User: A methionine sits in a loop of my target, next to the lysine that carries biotin. The protein is the biotin carboxyl carrier subunit of acetyl-CoA carboxylase from Burkholderiales, and the binder is a nanobody.

Target: MTKQITAPMAGTMWKVLVQEGERFAAGQSLAILESMKMEIPIESEVDGTVDKIMAPEGTVVDEGSVVLTWF

Starting nanobody: DVQLVESGGGLVQAGGSLRLSCAASGFTFSSHLMYWGRQAPGKGREWVSDINENGSRTYYASSVKGRFTISRDNAKNTLYLQMNNLKPEDTALYYCVKLARDSSGRPGEVWGQGTQVTVSS

Predicted structure:
């Protein structure tokens, strides 16, 4: 049962702060999106484990694009 | 000319509420994602919230989730931010932001002049 973390807006994936298989906690920044000349942290609301990175660094994303999957 | 005019800011006690409005003109409002940003004194700009064209999807920075609600009224070309349970750290100049792609598909942004929100402890 894989779940998704999605981008809140269009931009470029500047940093991915976690790797596949890594555990993360609620409130943790998983990635940083560059948009509107700002660094936008993409934070988790829950504890989980990274399944797959879908939007690696340098990827152009839109609102709703899948950044990573988790379980 | 694209214009974004924010209003509804003011001085409020911690725990209080304010509702911000952004009047939009000069573009087809209903065809654009709209955003709220803010800038506290001496700090960089911070994304607060955004909403898609028909309002079916909304997003919030973790610092405001559960306290702020973004909405839009496309018939009135108006974007809103309902701010509840305000905290001193919410003190900032709040901006309405329109993100548009240029002819090359690159993101661009238009910011309003902002409305000041000051939360006293």
């Amino acid at each position: 049962m894989t779940k998704q973390i999605t981008a809140p807006m269009a931009g470029t994936m500047w940093k991915v702060l976690v790797q596949e298989g890594e555990r993360f906690a609620a409130g943790q920044s998983l990635a940083i999106l560059e948009s509107m000349k700002m660094e936008i942290p993409i934070e988790s609301e829950v504890d989980g484990t990274v399944d797959k990175i879908m939007a690696p660094e340098g990827t152009v994303v839109d609102e709703g694009s899948v950044v990573l999957t988790w379980f | 000319d694209v214009q974004l005019v924010e209003s509804g800011g003011g001085l409020v006690q911690a725990g209080g509420s304010l509702r911000l409005s952004c009047a939009a003109s000069g573009f087809t409002f209903s065809s654009h994602l709209m955003y709220w940003g803010r800038q506290a004194p001496g700090k960089g700009r911070e994304w607060v919230s955004d909403i898609n064209e028909n309002g079916s999807r909304t997003y919030y920075a973790s610092s405001v989730k559960g306290r702020f609600t973004i909405s839009r009224d496309n018939a009135k070309n108006t974007l809103y931010l309902q701010m509840n349970n305000l905290k001193p750290e919410d003190t900032a100049l709040y901006y309405c932001v329109k993100l548009a792609r240029d002819s090359s598909g690159r993101p661009g942004e238009v910011w309003g002049q902002g409305t000041q929100v000051t939360v006293s402890s």

How does the nanobody meet that methionine and its surroundings?

Reply: That is target Met36, which forms a hydrophobic patch with Pro8, Met9, Met38 and Ile40. Numbering runs sequentially along each chain, without an antibody scheme. The binder covers the patch with Tyr35, Arg45, Trp47, Tyr59 and Glu109. Its Arg101, Arg57 and Lys65 form salt bridges with target Asp62, Glu63 and Glu45, respectively, and its Ser62 hydrogen-bonds to target Glu43.

All structures and binding outcomes here are computed, not measured. Each trial edits the current lead, the best design so far.

User: The first trial is L33Y/Y35N, in CDR1. Leu33 rests against target Glu63, and Tyr35 against target Met9 and Met36. Any predicted binding benefit?

Reply: None. It's a predicted liability, and the starting design stays. No reliable pose emerges. Small, polar asparagine may cover the methionines poorly, though the bulkier residue at 33 could also contribute.

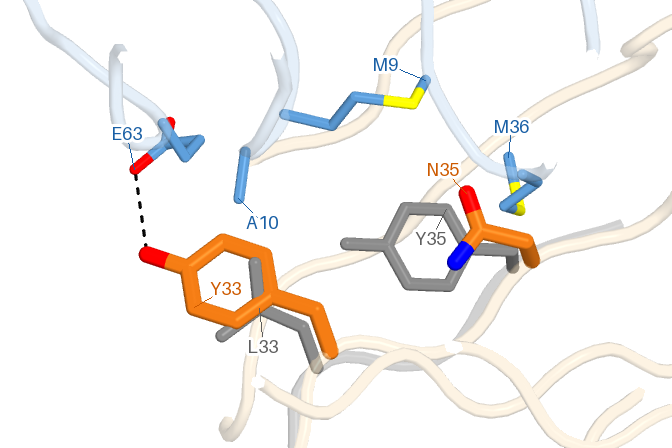
Y35N and L33Y near target Met9, Ala10, Met36 and Glu63, with old side chains gray, new ones orange and target residues blue. Dashes in these pictures mark polar contacts in a single prediction; the text goes by what most predictions agree on, which may be fewer bonds.

User: Evaluate Y35I/Y59N: is it modelled as a better binder, worse or equivalent? Tyr35 covers those two methionines, while Tyr59 in CDR2 lies against target Pro8 and Glu63 and hydrogen-bonds to the latter.

Reply: A worse binder, by prediction, so it is dropped. Its placement is uncertain. Removing two aromatic rings at once probably costs too much contact surface.

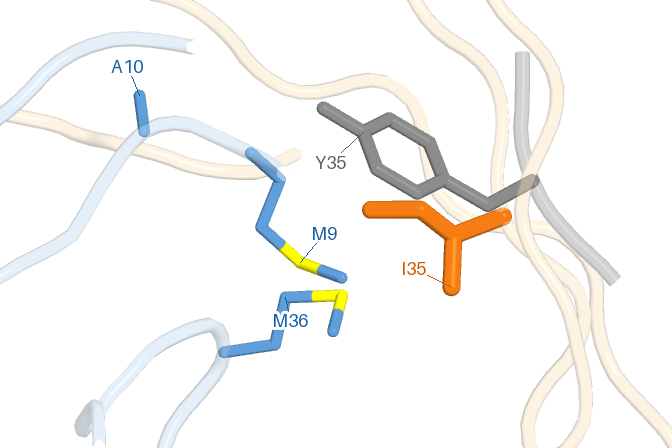
Y35I beside target Met9, Ala10 and Met36.

User: Any expected binding penalty from D50F/Y59W? Asp50 in CDR2 grazes target Pro8 and Met9, and Tyr59 spans target Pro8 and Glu63.

Reply: Yes, a large predicted penalty, and the starting design remains. There is no dependable pose. Two enlarged side chains might crowd target Pro8, and tryptophan lacks tyrosine's hydroxyl.

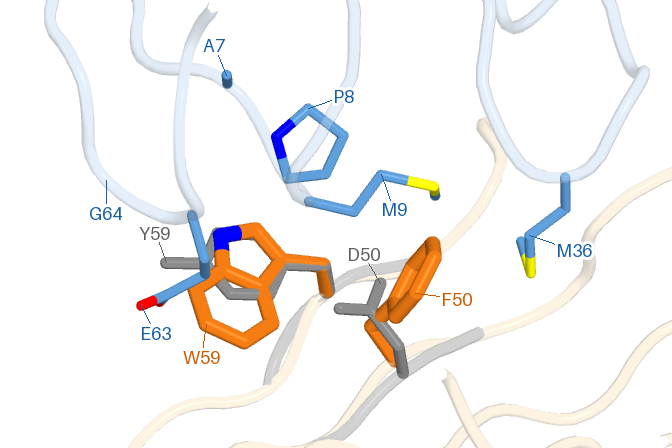
D50F/Y59W laid onto the earlier design's pose, near target Pro8, Met9 and Glu63.

User: Is D50T/P107G predicted to bind more tightly or more loosely than the current lead? Asp50 only brushes target Pro8 and Met9, and Pro107 in CDR3 has no lasting contact.

Reply: More tightly, as modelled, and it becomes the current lead. Thr50 hydrogen-bonds to the backbone of target Pro8, while Gly107 stays out of contact. Binder Arg57 loses its packing against target Glu63 but keeps the salt bridge. A small, neutral hydroxyl group plausibly suits this hydrophobic patch better than a charge does, although the two edits aren't separated.

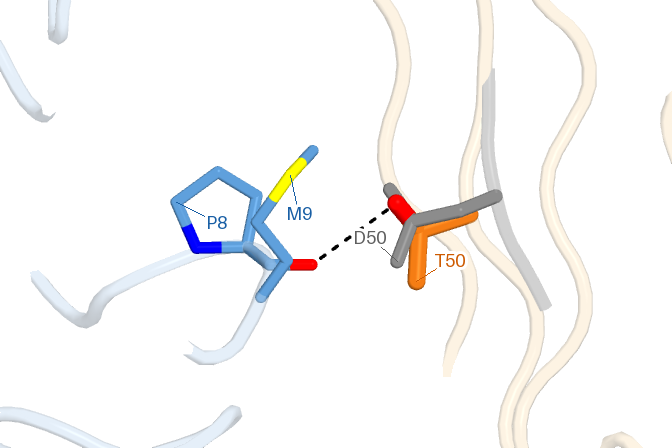
D50T beside target Pro8 and Met9.

User: Any benefit from Y35R/T50G/R57S? Tyr35 covers target Met9 and Met36, Thr50 bonds to target Pro8, and Arg57 pairs with target Glu63.

Reply: None. It's a severe predicted liability and is discarded. No convincing complex forms, perhaps because a hydrogen bond and a salt bridge disappear just as a charge arrives among the methionines.

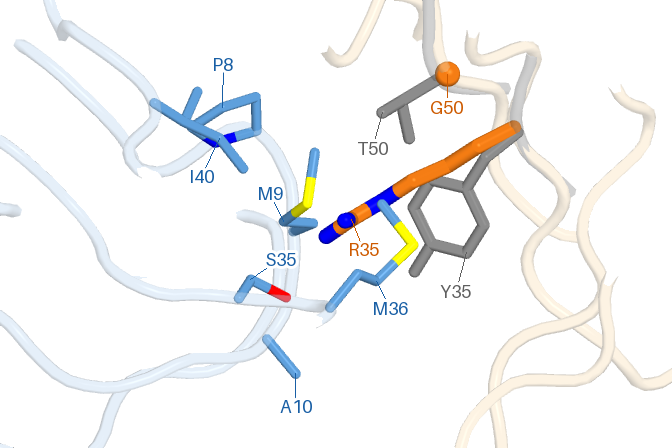
Y35R and T50G laid onto the earlier design's pose, near target Pro8, Met9 and Met36.

User: Evaluate T50P/E109Q: better, worse or equivalent? Thr50 holds the backbone of target Pro8, and Glu109 leans on target Met36.

Reply: A far worse binder in the prediction, so the current lead stands. The pose is unresolved. Proline cannot donate threonine's hydrogen bond and may distort the binder's strand, though E109Q could share the blame.

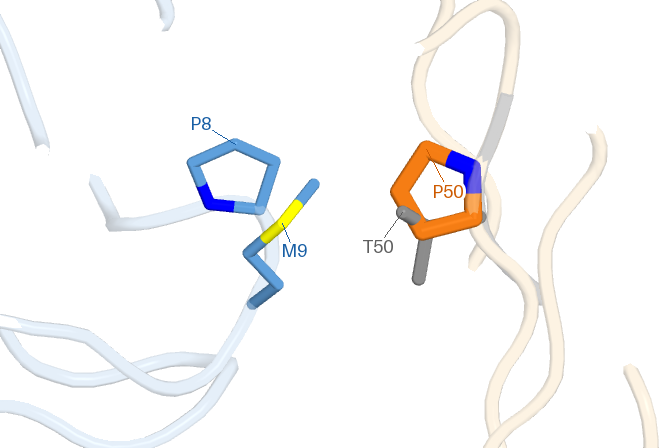
T50P laid onto the earlier design's pose, beside target Pro8 and Met9.

User: Any penalty from Y59V/S104I? Tyr59 engages target Pro8 and Glu63, while Ser104 has no regular partner.

Reply: Yes, a heavy computed penalty, and neither edit is kept. The binder cannot be placed reliably. The likelier cause is valine, which has neither the reach nor the hydroxyl of tyrosine.

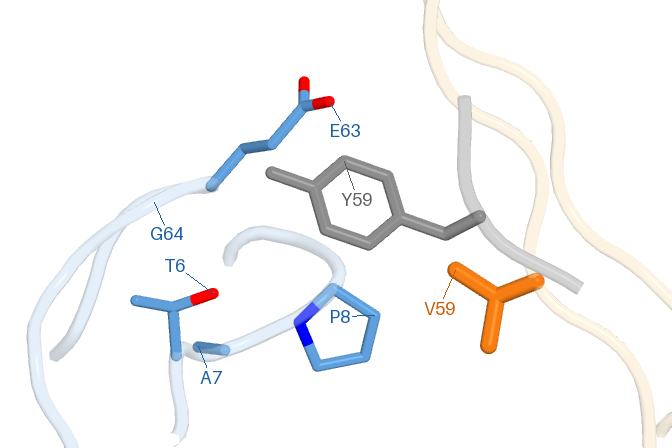
Y59V near target Ala7, Pro8 and Glu63.

User: T50D/N54S replaces Thr50, bonded to target Pro8, and Asn54, which has no stable contact. Is the computed binding tighter or looser?

Reply: Looser than the current lead, by prediction, so it is set aside. There is no trustworthy pose, but returning to aspartate presumably gives up the backbone hydrogen bond.

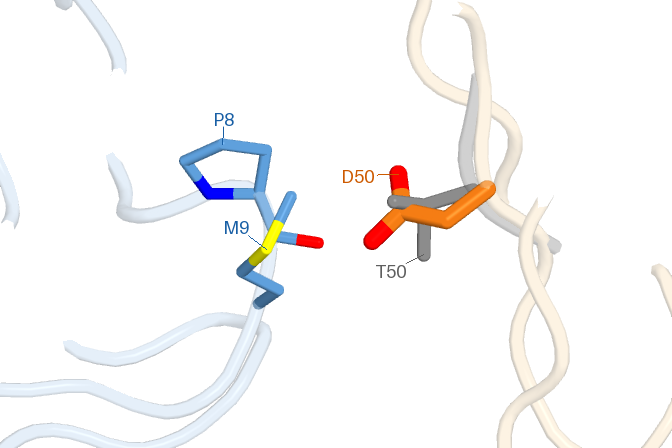
T50D beside target Pro8 and Met9.

User: Any benefit from T50D/E53D? Thr50 has that same bond, and Glu53 makes no consistent contact.

Reply: None. It's a major predicted liability, again without a clear pose, and Thr50 stays. Two setbacks sharing T50D suggest that threonine matters. The contacts don't explain why this one is larger.

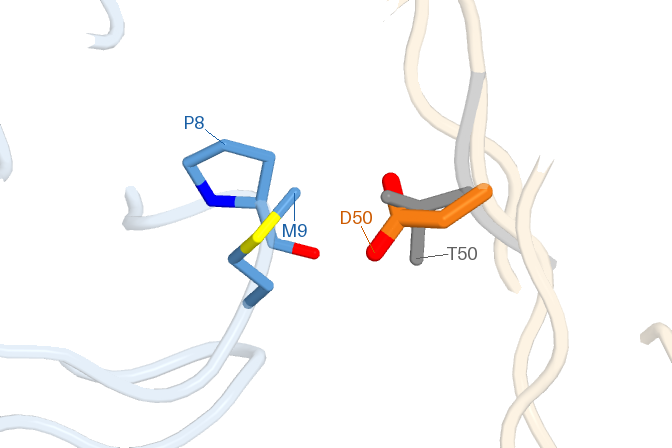
T50D with target Pro8 and Met9.

User: Evaluate S104T/G105K/R106Q. None of these CDR3 residues keeps in touch with the target.

Reply: Equivalent in predicted binding, so the current lead is unchanged. The replacements find no lasting partners either, which suggests that this stretch contributes little to the interface.

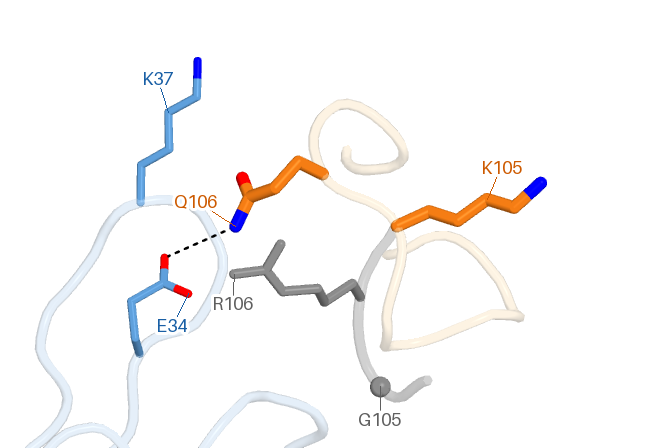
G105K and R106Q near target Glu34 and Lys37, with the old binder laid onto the new pose.

User: Any penalty from Y35L/L99F/R101K? Tyr35 meets target Met9 and Met36, Leu99 meets target Met36, and Arg101 now only skims target Asp62.

Reply: None; it's a predicted bonus, and all three edits enter the current lead. Leu35 keeps both methionine contacts, and Phe99 reaches target Met9, Ala10 and Met36. Lys101 has no steady partner, while binder Tyr59 gains target Ala7. Flexible methionines fit well against aromatic rings, and a smaller residue at 35 may leave room for the ring at 99, but no edit can be credited alone.

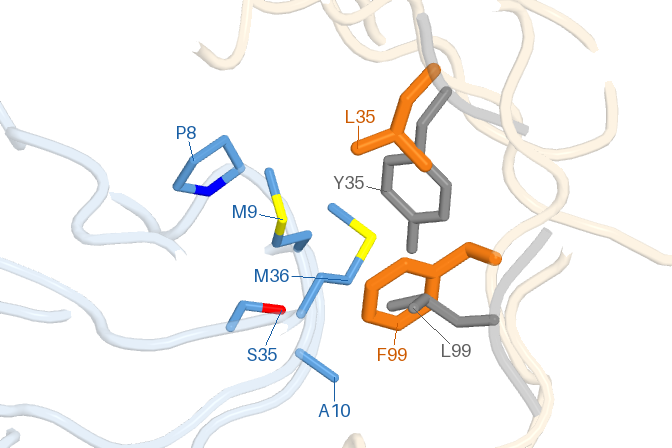
L99F and Y35L near target Met9, Ala10 and Met36.

User: Is F99M/S103V predicted to bind more tightly or more loosely? Phe99 covers target Met9, Ala10 and Met36, and Ser103 grazes target Ala10, Val60, Val61 and Asp62.

Reply: Neither; it is expected to bind about as well and isn't adopted. Met99 keeps the target methionines but loses Ala10, while Val103 settles against target Val60 and Asp62. The loss and gain may cancel.

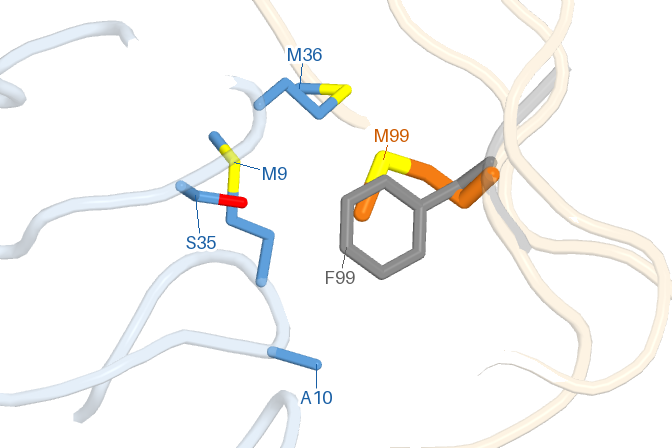
F99M near target Met9, Ala10 and Met36.

User: Any benefit from Y59M/F99W/S104M? Tyr59 contacts target Ala7, Pro8 and Glu63, Phe99 contacts target Met9, Ala10 and Met36, and Ser104 has no fixed partner.

Reply: None. It's a large computed liability, and the current lead holds. With no credible pose, I can only infer that losing the ring and hydroxyl at 59 hurts, or that tryptophan is too big at 99.

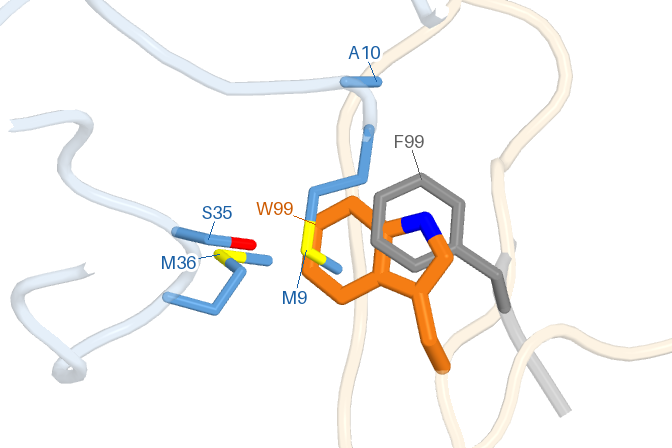
F99W near target Met9, Ala10 and Met36.

User: Evaluate R57K/S103K. Arg57 forms a salt bridge with target Glu63, and Ser103 lightly touches target Ala10 and Val60 through Asp62.

Reply: A worse binder, as modelled, so it is dropped. Lys57 hardly reaches target Glu63, and Lys103 makes no sustained contact. Positive charge alone seems insufficient at 57, where arginine's longer reach and forked tip may be needed.

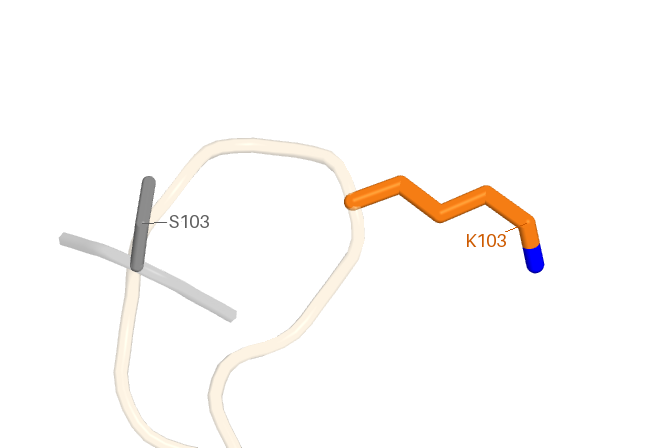
S103K with the old binder laid onto the new pose and no target residue near enough to draw.

User: Any penalty from S56D/K101R? Neither Ser56 nor Lys101 has a stable target contact.

Reply: None predicted, and no bonus either, so the current lead stays. Both new residues remain unengaged. Arg101 does not recover its original salt bridge with target Asp62, which may be why restoring it adds nothing.

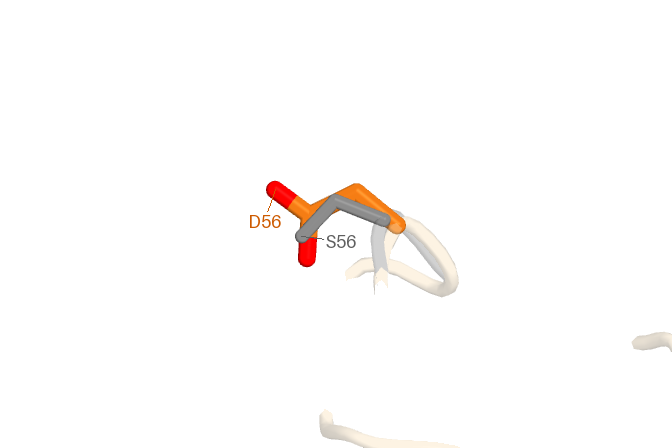
S56D, with no target residue near enough to draw.

User: Is R57F/S103G expected to be tighter or looser? Arg57 pairs with target Glu63, and Ser103 brushes target Ala10 and Val60 through Asp62.

Reply: Much looser, by prediction, and it isn't kept. Phe57 only grazes target Glu63, and Gly103 remains marginal. Binder Trp47 gains target Met38, but binder Tyr59 loses target Ala7. The missing salt bridge is the likeliest cause, as with lysine at 57.

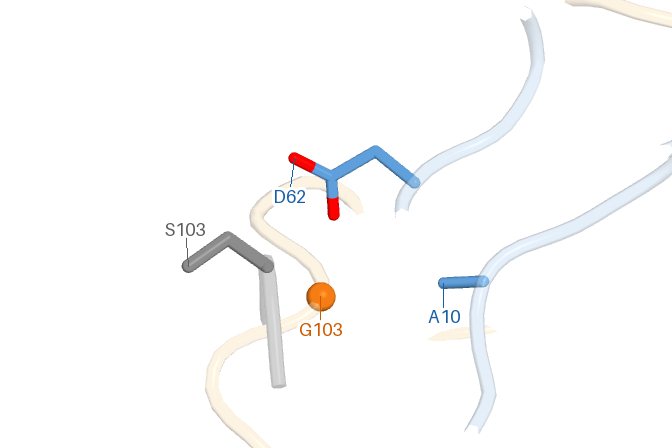
S103G near target Ala10 and Asp62.

User: Any benefit from E53Q/V97I? Glu53 has no regular contact, and Val97 just reaches target Met36.

Reply: Yes, a predicted benefit, and this becomes the current lead. Gln53 still has no partner, and Ile97 still only brushes target Met36, so their own contacts don't explain it. Binder Leu33 now meets target Met9, which could reflect a subtle change in fit.

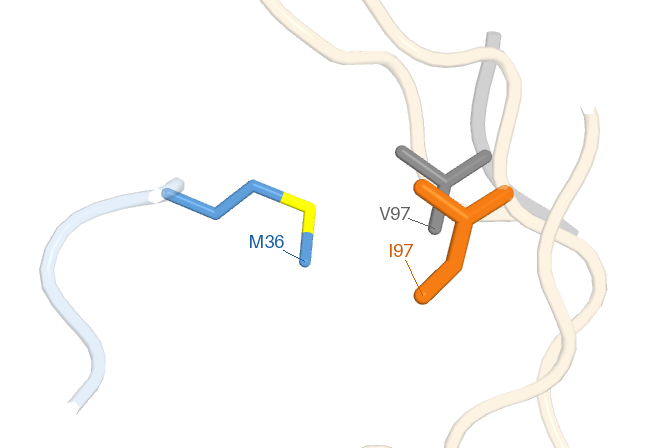
V97I beside target Met36.

User: Evaluate Y59L/I97V. Tyr59 lies against target Ala7, Pro8 and Glu63, with its hydrogen bond to the glutamate, and Ile97 skims target Met36.

Reply: A far worse binder, as computed, so the current lead stands. Leu59 retains only target Pro8, while Val97 rests on target Met36. Binder Trp47 trades target Pro8 and Met9 for Pro41, and binder Thr50 gains target Met9 but loses its backbone bond. Earlier leads tolerate Val97, so losing the tyrosine probably drives this shift.

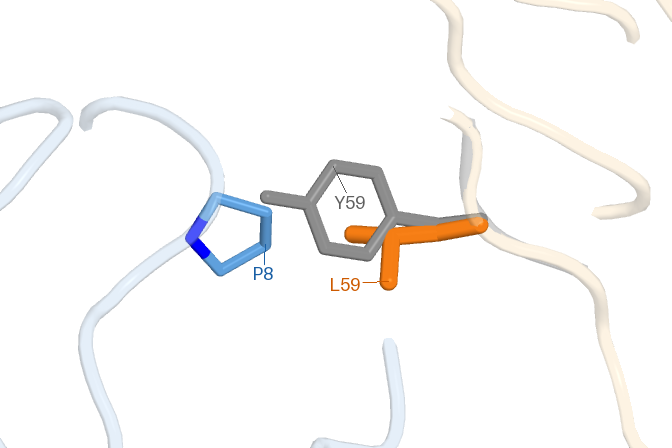
Y59L beside target Pro8, with the old binder laid onto the new pose.

User: Any penalty from R57F/Y59H/F99Y? Arg57 both presses against and pairs with target Glu63, Tyr59 spans target Ala7, Pro8 and Glu63, and Phe99 covers target Met9, Ala10 and Met36.

Reply: Yes, a steep predicted penalty, and the edits are discarded. No pose is dependable. Both polar links to target Glu63 are probably disrupted, and a hydroxyl at 99 may fit poorly among the methionines.

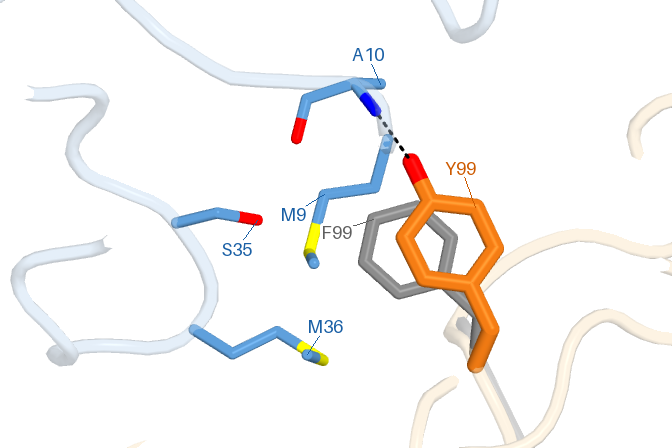
F99Y near target Met9, Ala10 and Met36.

User: Which design is best overall?

Reply: The current lead, carrying Y35L/D50T/E53Q/V97I/L99F/R101K/P107G. It is predicted to bind far better than the start, with moderate confidence in the modelled interface.

Final nanobody: DVQLVESGGGLVQAGGSLRLSCAASGFTFSSHLMLWGRQAPGKGREWVSTINQNGSRTYYASSVKGRFTISRDNAKNTLYLQMNNLKPEDTALYYCIKFAKDSSGRGGEVWGQGTQVTVSS

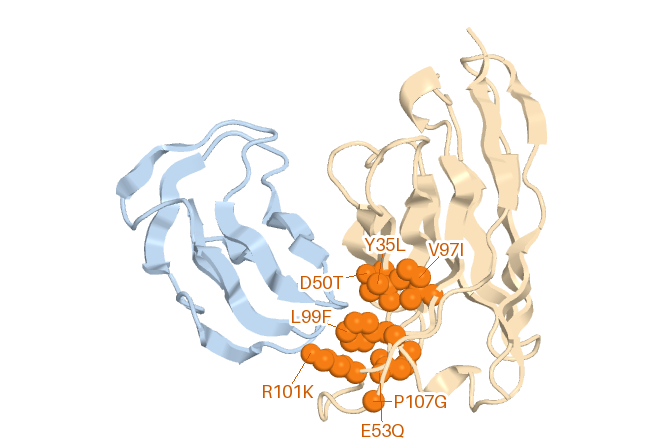
The whole final complex, with the target pale blue, the binder pale orange and side chains that differ from the start as orange spheres.

User: What does this target want from a binder?

Reply: The predictions favor nonpolar cover for its methionine-rich patch. Binder Leu35 and Phe99 share target Met9 and Met36, and methionine at 99 appears tolerable alongside Val103. Binder Leu33 adds cover on target Met9, and binder Glu109 on target Met36. In the framework, Trp47 covers target Pro8, Met9 and Ile40, and Trp111 covers target Met38.

They also favor well-placed polar groups around that patch: threonine at 50 for the backbone of target Pro8, arginine at 57 for target Glu63, and tyrosine at 59 to lie on target Ala7 and Pro8 while bonding to Glu63. Binder Ser62 and Lys65 engage target Glu43 and Glu45, though no trial tests them. Binder positions 56 and 104 to 106 look more permissive.

The predictions disfavor every variant that replaces Tyr59, Arg57 or Thr50, and those with asparagine or arginine at 35. Since those edits all come with others, individual blame is an inference. The favored approach is to preserve those three anchors, keep new charges out of the hydrophobic patch, and refine the packing around the target's methionines.